Side-chain swaps in a minibinder against a cupin domain-containing protein

A phenylalanine in a loop of the target, a cupin domain-containing protein from Sphingobacteriales, lies against both the second and fourth helices of a 69-residue minibinder. The site also takes in a nearby target helix, a group of strands and the C-terminal tail.

Target sequence: MISTRNFKQQGPSESREIKGVRTSVILSTECSGGNLTIIEEEVNVGAGSPPHICNGEDKVILVTNGNFMLFADGKKYEAAKGANIYIPHGTIHSIKNVGTQTGILLVTLTPGGQKSLLKPQSQTVKVFGKNTAAVQDVAKKYNVVFE

Starting binder: EFFDFLKNMTKEQLQEQFWKSDDDVLREVLKYIRLISKAKSSKEIEKYFKDMTKEELGILKYVIQYGPQ

A model of the two together, with the target as the first chain:
């Protein structure tokens, strides 16, 4: 039995755009009782996310419009409208809009953590974990500049 | 020097290199990322950097510079 009281369609209220990706909350963690978060990402041509790990949550990505290239766990995948991709927590992944128009992703995040998130990417763990500072220090020795 | 090559690459060039690389190269970089994440010292991390090819280091730079969010 489905209850409409627990599923709220988010209006055009909160969206954030960072480097060509506009993120809107479709279903908040609070509204789902902590079980999941659903966001929509409007992704400009050539935009996406660089390689990263979501350690606290699994991710399901549905391409609702457009053409994307996905990298996950060492392999690249072409993903067009209707593609559904499951990314377990701890998997390094990246995505890029390789189409000719703004693409749209529906991203479901399912519980790896217990914190309610209006910012579903705030739990992203740095790729090198505890060694991040050491990697940055070694990289400076080789003139690898961080911005 | 070798690092002059990496110094001059833009974000767009690094991103393009990442997406155009063969899967075998990307998997090799993932191997180094796992080794580096488990490294016990900065000297061990430096050894891994020295073992990597220019292409692999370019991909690693992209991850280091733009991977953490």
């Amino acid at each position: 039995m489905i209850s409409t009281r627990n599923f709220k369609q988010q209006g055009p209220s909160e969206s954030r755009e960072i480097k060509g990706v506009r993120t809107s909350v479709i279903l908040s963690t609070e509204c789902s009782g902590g079980n999941l978060t659903i966001i929509e990402e409007e992704v400009n041509v050539g935009a996406g996310s660089p390689p990263h790990i979501c350690n606290g949550e699994d991710k399901v990505i549905l391409v609702t419009n457009g053409n994307f290239m996905l990298f996950a766990d060492g392999k690249k995948y072409e993903a067009a409208k209707g593609a559904n991709i499951y990314i377990p927590h701890g998997t390094i992944h990246s995505i890029k809009n390789v189409g000719t128009q703004t693409g749209i992703l529906l991203v479901t995040l399912t519980p790896g953590g217990q914190k309610s998130l209006l910012k579903p990417q705030s739990q992203t763990v740095k790729v090198f974990g505890k060694n991040t500072a050491a990697v940055q220090d070694v990289a400076k020795k080789y003139n690898v500049v961080f911005e | 020097e070798f690092f002059d090559f990496l110094k001059n690459m833009t974000k767009e060039q690094l991103q393009e290199q990442f997406w155009k690389s063969d899967d075998d190269v990307l998997r090799e970089v993932l191997k180094y990322i796992r080794l580096i994440s488990k490294a016990k010292s900065s000297k061990e991390i430096e050894k891994y950097f020295k073992d990597m090819t220019k292409e692999e280091l370019g991909i690693l730079k992209y991850v280091i510079q733009y991977g953490p969010q």

All structures here are predicted, and every effect on binding is computed from them rather than measured. Each design is compared with the reference, the best binder so far.

Given R27Q, in binder helix 2, binding is expected to improve, and this design becomes the reference. Glutamine rests against target G74 just as arginine does. Elsewhere, binder S37 gains a hydrogen bond to the target's V127 backbone, while binder Q15 loses its contacts. Removing a positive charge near target K75 may be what helps.

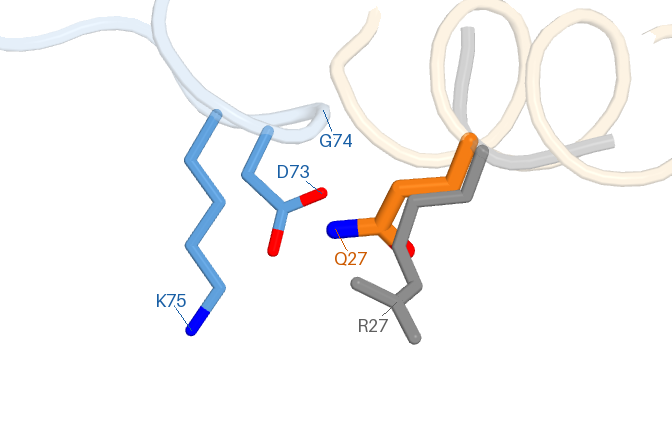
R27Q beside target D73, G74 and K75, with the old side chain gray, the new one orange and the target's residues blue. Each close-up shows one of several predicted models, with close polar atoms joined by dashes; the discussion ignores those that don't recur across predictions.

Modelling I64Y with P68N suggests better binding, and both swaps are kept. In helix 4, the tyrosine retains isoleucine's contacts with target F128 and F146 and adds a hydrogen bond to the T132 backbone. The asparagine gives up proline's contact with target H52. A polar-tipped ring plausibly suits this aromatic patch, although the two effects cannot be separated.

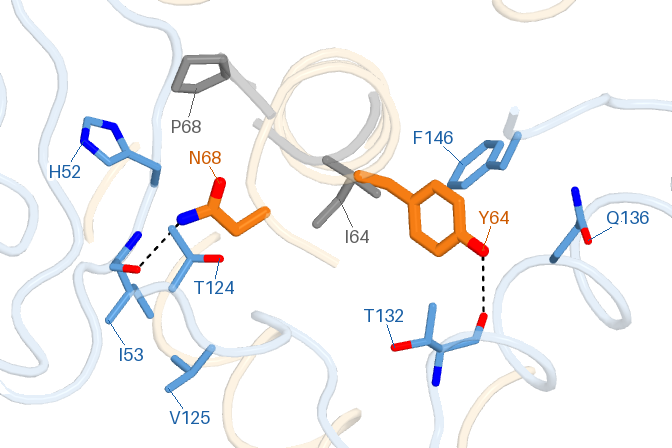
I64Y and P68N with target H52, T124, T132 and F146.

If F3V and E46F are made, the reference is predicted to remain the better binder. Valine, in the N-terminal loop, loses phenylalanine's contact with target Y142. In helix 3, F46 still touches target V138 and Y142 but cannot form glutamate's salt bridge to K141 or its hydrogen bond to Y142. Either swap could be responsible.

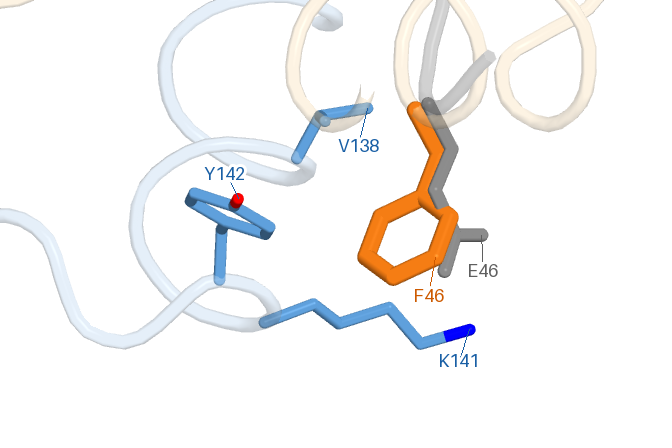
E46F with target V138, K141 and Y142.

The combination of D23Q, I45V and Y62F counts as a predicted loss. Binder Q23 keeps the hydrogen bond to the target's K76 backbone, V45 trades target N131 for V135, and F62 stays on target P51. Binder L30 also slips off target F71, but these modest shifts point to no clear cause.

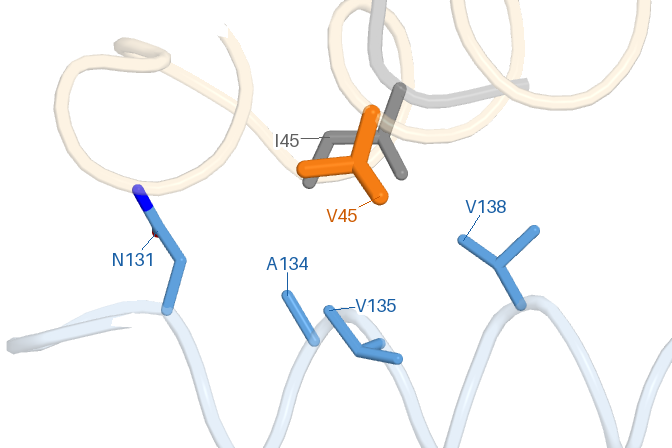
I45V with target N131, A134, V135 and V138.

With Q65K, in helix 4, diminished binding is expected. Lysine lies along target F146 and E147 as glutamine does, but the hydrogen bond to the E147 backbone disappears and no salt bridge replaces it. The target's tail seems to favor a side chain that both packs and hydrogen-bonds.

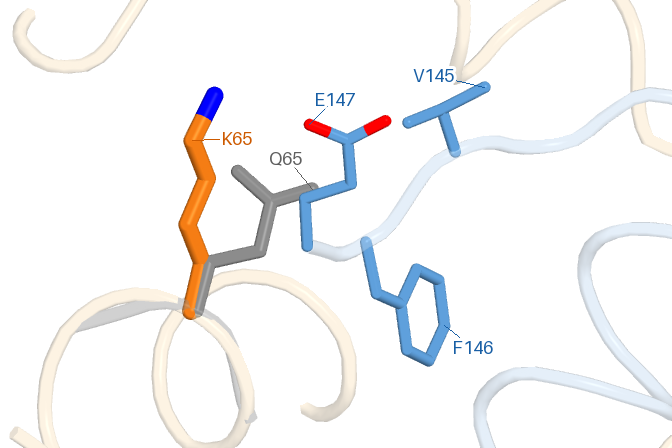
Q65K with target V145, F146 and E147.

Calculations on F3L, Q15E and S42N suggest better binding, and all three pass into the reference. Leucine holds on to target Y142 and also reaches V144, while the neighboring binder F2 settles against Y142. Binder N42 meets target V138, which serine only grazes, and position 15 stays at the margin. Closer packing around the target's helix and tail is a likely explanation, though no swap is isolated.

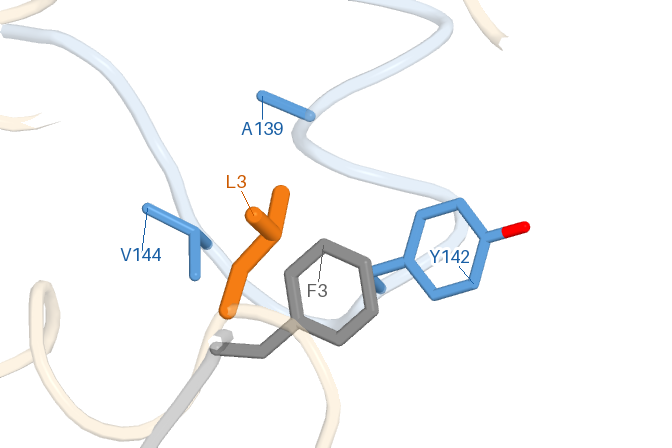
F3L with target A139, Y142 and V144.

If D23N is introduced, the design is predicted to roughly match the reference, which stays in place. Asparagine, in helix 2, reproduces aspartate's contact with target K75 and its hydrogen bond to the K76 backbone. The negative charge appears dispensable despite the adjacent lysines.

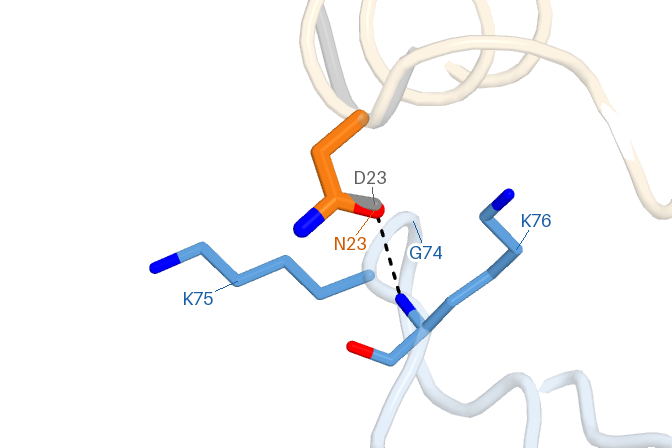
D23N with target G74, K75 and K76.

Pairing L6F with F18Y amounts to a large predicted loss. Binder position 6 leaves target F146, and the binder's F2 and L3 come away from target Y142. In helix 1, Y18 keeps the ring's contacts with target P51, F71 and S94 and adds a hydrogen bond to S94. That bond evidently does not offset the disturbed N-terminal loop or any cost of accommodating the hydroxyl.

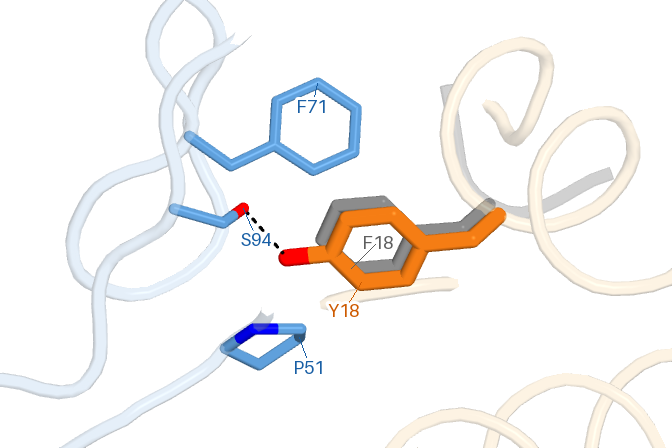
F18Y with target P51, F71 and S94.

Given W19D, I33M and K38L, binding is expected to fall sharply. Binder W19, in helix 1, spreads across the target's strands, covering M69 to F71, K76 and S94 to K96. Aspartate forms a salt bridge with K96 but leaves most of that surface bare. Binder M33 adds target I92 to its contacts and position 38 stays peripheral, so the missing ring is the likeliest cause.

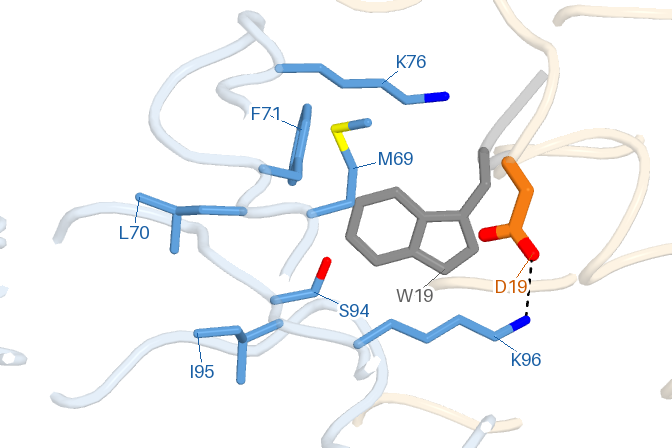
W19D with target M69, F71, K76, S94 and K96.

Modelling W19I with V63L suggests much poorer binding. Isoleucine preserves the main-chain hydrogen bond to target K76 but none of tryptophan's packing, and binder L63 keeps target P51 while losing V127. Neither replacement of W19 is made alone, but together they imply that this surface needs a broad ring, and that hydrophobicity is not enough.

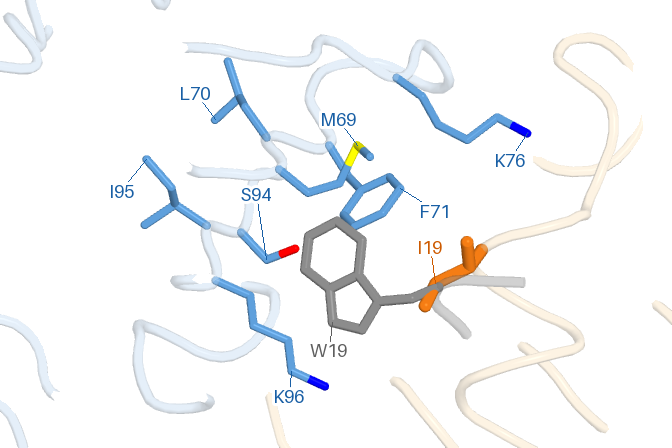
W19I with target M69, F71, K76, S94 and K96.

If F49W and Y66A go in together, predicted binding is about level with the reference, and neither is kept. In helix 3, tryptophan extends beyond phenylalanine's partner, target V138, to A139, Y142 and F146. Alanine still touches target P50. Losses elsewhere, including binder N68's hydrogen bond to the target's V127 backbone, may cancel the added packing.

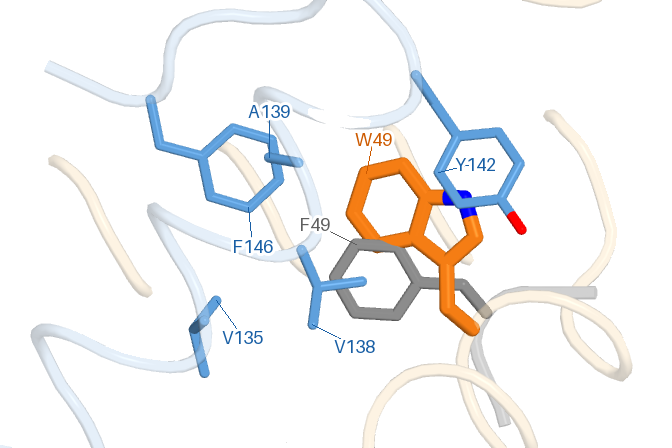
F49W with target V138, A139, Y142 and F146.

Q27M with K50T is a setback for predicted binding. Methionine sits against target G74 as glutamine does, and threonine gives up only lysine's glancing approach to target Y142. The contacts do not explain the result.

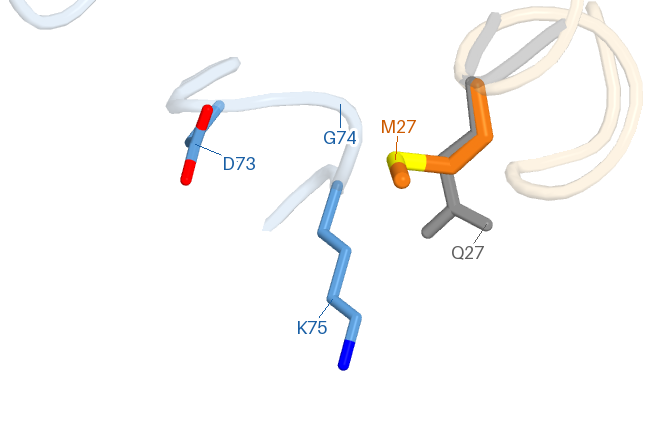
Q27M with target D73, G74 and K75.

With N42R, Q65D and N68P, weaker binding is expected. Arginine exchanges packing against target V138 for a salt bridge with D137. Aspartate keeps the hydrogen bond to the target's E147 backbone but no longer lies against F146 and E147. Proline returns to target H52 and cannot donate asparagine's hydrogen bond to the V127 backbone. The new charge pair apparently fails to repay these losses.

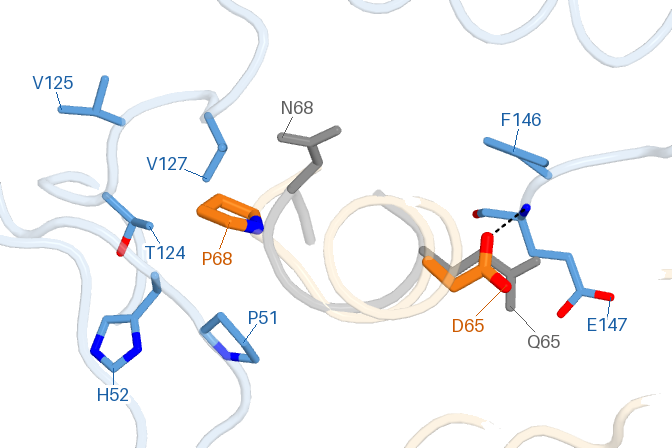
N68P and Q65D with target H52, T124, V127, F146 and E147.

Calculations on L6F alone suggest poorer binding. Leucine rests on target F146, whereas the bulkier phenylalanine finds no lasting partner, and binder E46 and Q65 lose their hydrogen bonds to the target. The drop is smaller than when F18Y accompanies this swap, which implies that the tyrosine adds to that earlier loss despite its hydrogen bond.

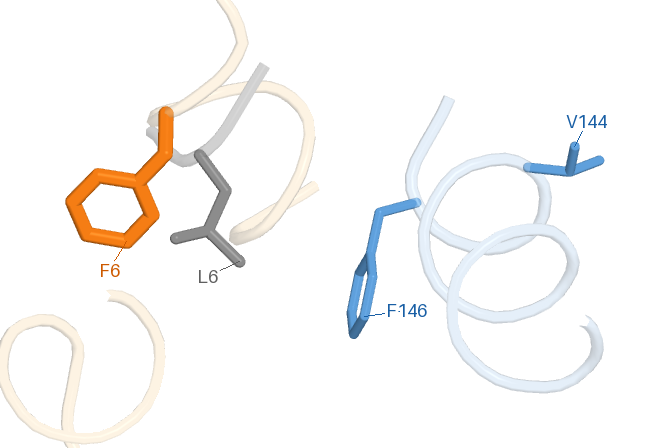
L6F with target V144 and F146.

If S21F, K38N and A39D are made, the reference is predicted to be by far the better binder. Binder position 21 keeps its main-chain bond to target K76, and position 38 remains marginal. Aspartate forms a salt bridge with target K130, but the main-chain hydrogen bonds from binder positions 37 and 39 to target N131 are lost. Their loss may be the main cost, although the other swaps could contribute.

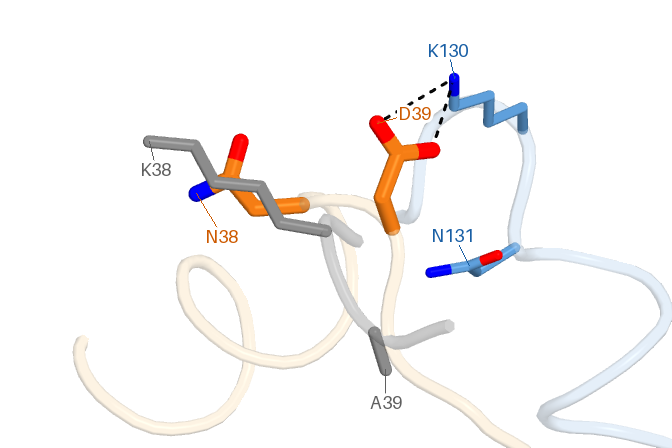
A39D and K38N with target K130 and N131.

The set I36N, A39M and F49R rates as a heavy predicted loss. The binder adopts a different pose in which none of these positions holds the target. In the reference, I36 and F49 lie on target F128 and V138, and the main chain at 36 and 39 bonds to target N131. Polar side chains plausibly unsettle those hydrophobic contacts, but the rearrangement obscures individual effects.

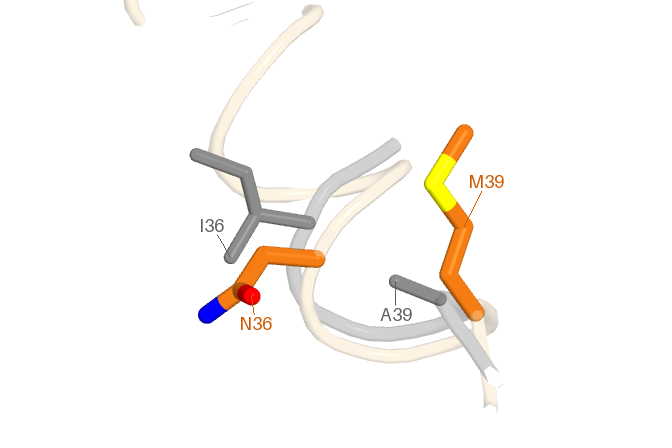
I36N and A39M, with the old binder laid onto the new pose and no target residue near enough to draw.

Given L26I, in helix 2, binding is expected to decline. Leucine spans target F71 and K76, while isoleucine reaches only F71, and binder L30, one turn along, loses target F71 and G74. Branching closer to the backbone probably fits this surface less well.

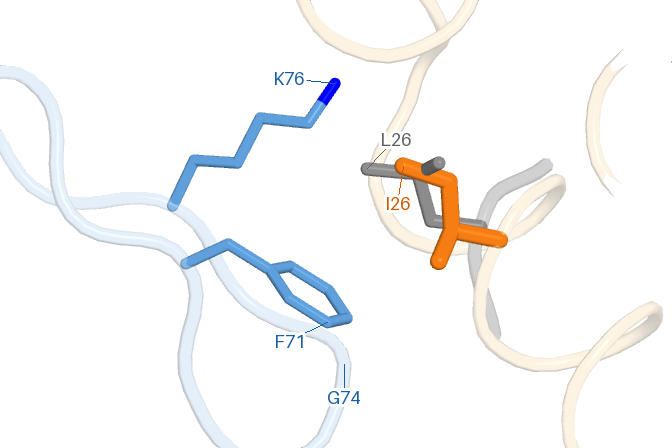
L26I with target F71, G74 and K76.

The best design overall carries F3L, Q15E, R27Q, S42N, I64Y and P68N. It is predicted to bind far better than the starting binder, and its interface is modelled with confidence.

Final binder: EFLDFLKNMTKEQLEEQFWKSDDDVLQEVLKYIRLISKAKSNKEIEKYFKDMTKEELGILKYVYQYGNQ

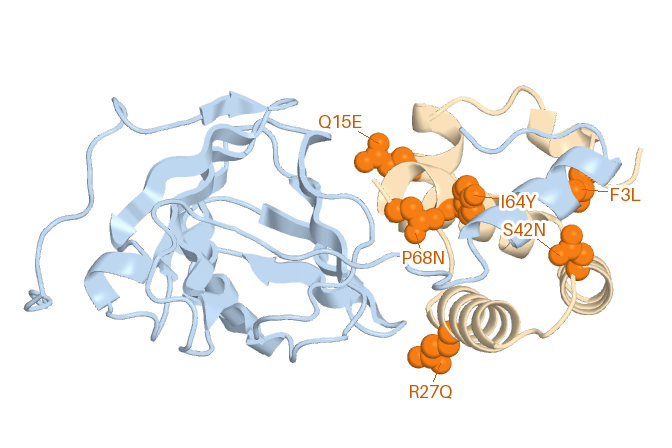
The final complex, with the target pale blue, the binder pale orange and the side chains that differ from the start as orange spheres.

The predictions favor well-fitted hydrophobic side chains backed by hydrogen bonds, although much of the evidence comes from grouped swaps. Against the target's strands around F71, they favor tryptophan at binder position 19, phenylalanine at 18 and leucine at 26, with glutamine rather than arginine nearby at 27. Target F128 is covered by binder I33, I36, L60 and Y64, while the binder's main chain at 36, 37 and 39 holds target N131. Along the target's helix and tail, the preferred binder has leucines at 3 and 6, glutamate at 46, an aromatic ring at 49, and Y64 and Q65 both packing and bonding to the target backbone.

The same predictions argue against shrinking binder W19, enlarging L6 or F18, changing the branching of L26, or placing polar side chains at 36 and 49. They also discourage trading packing or hydrogen bonds for charge pairs, since the swaps that do so at target K96, K130 and D137 all belong to designs with weaker computed binding.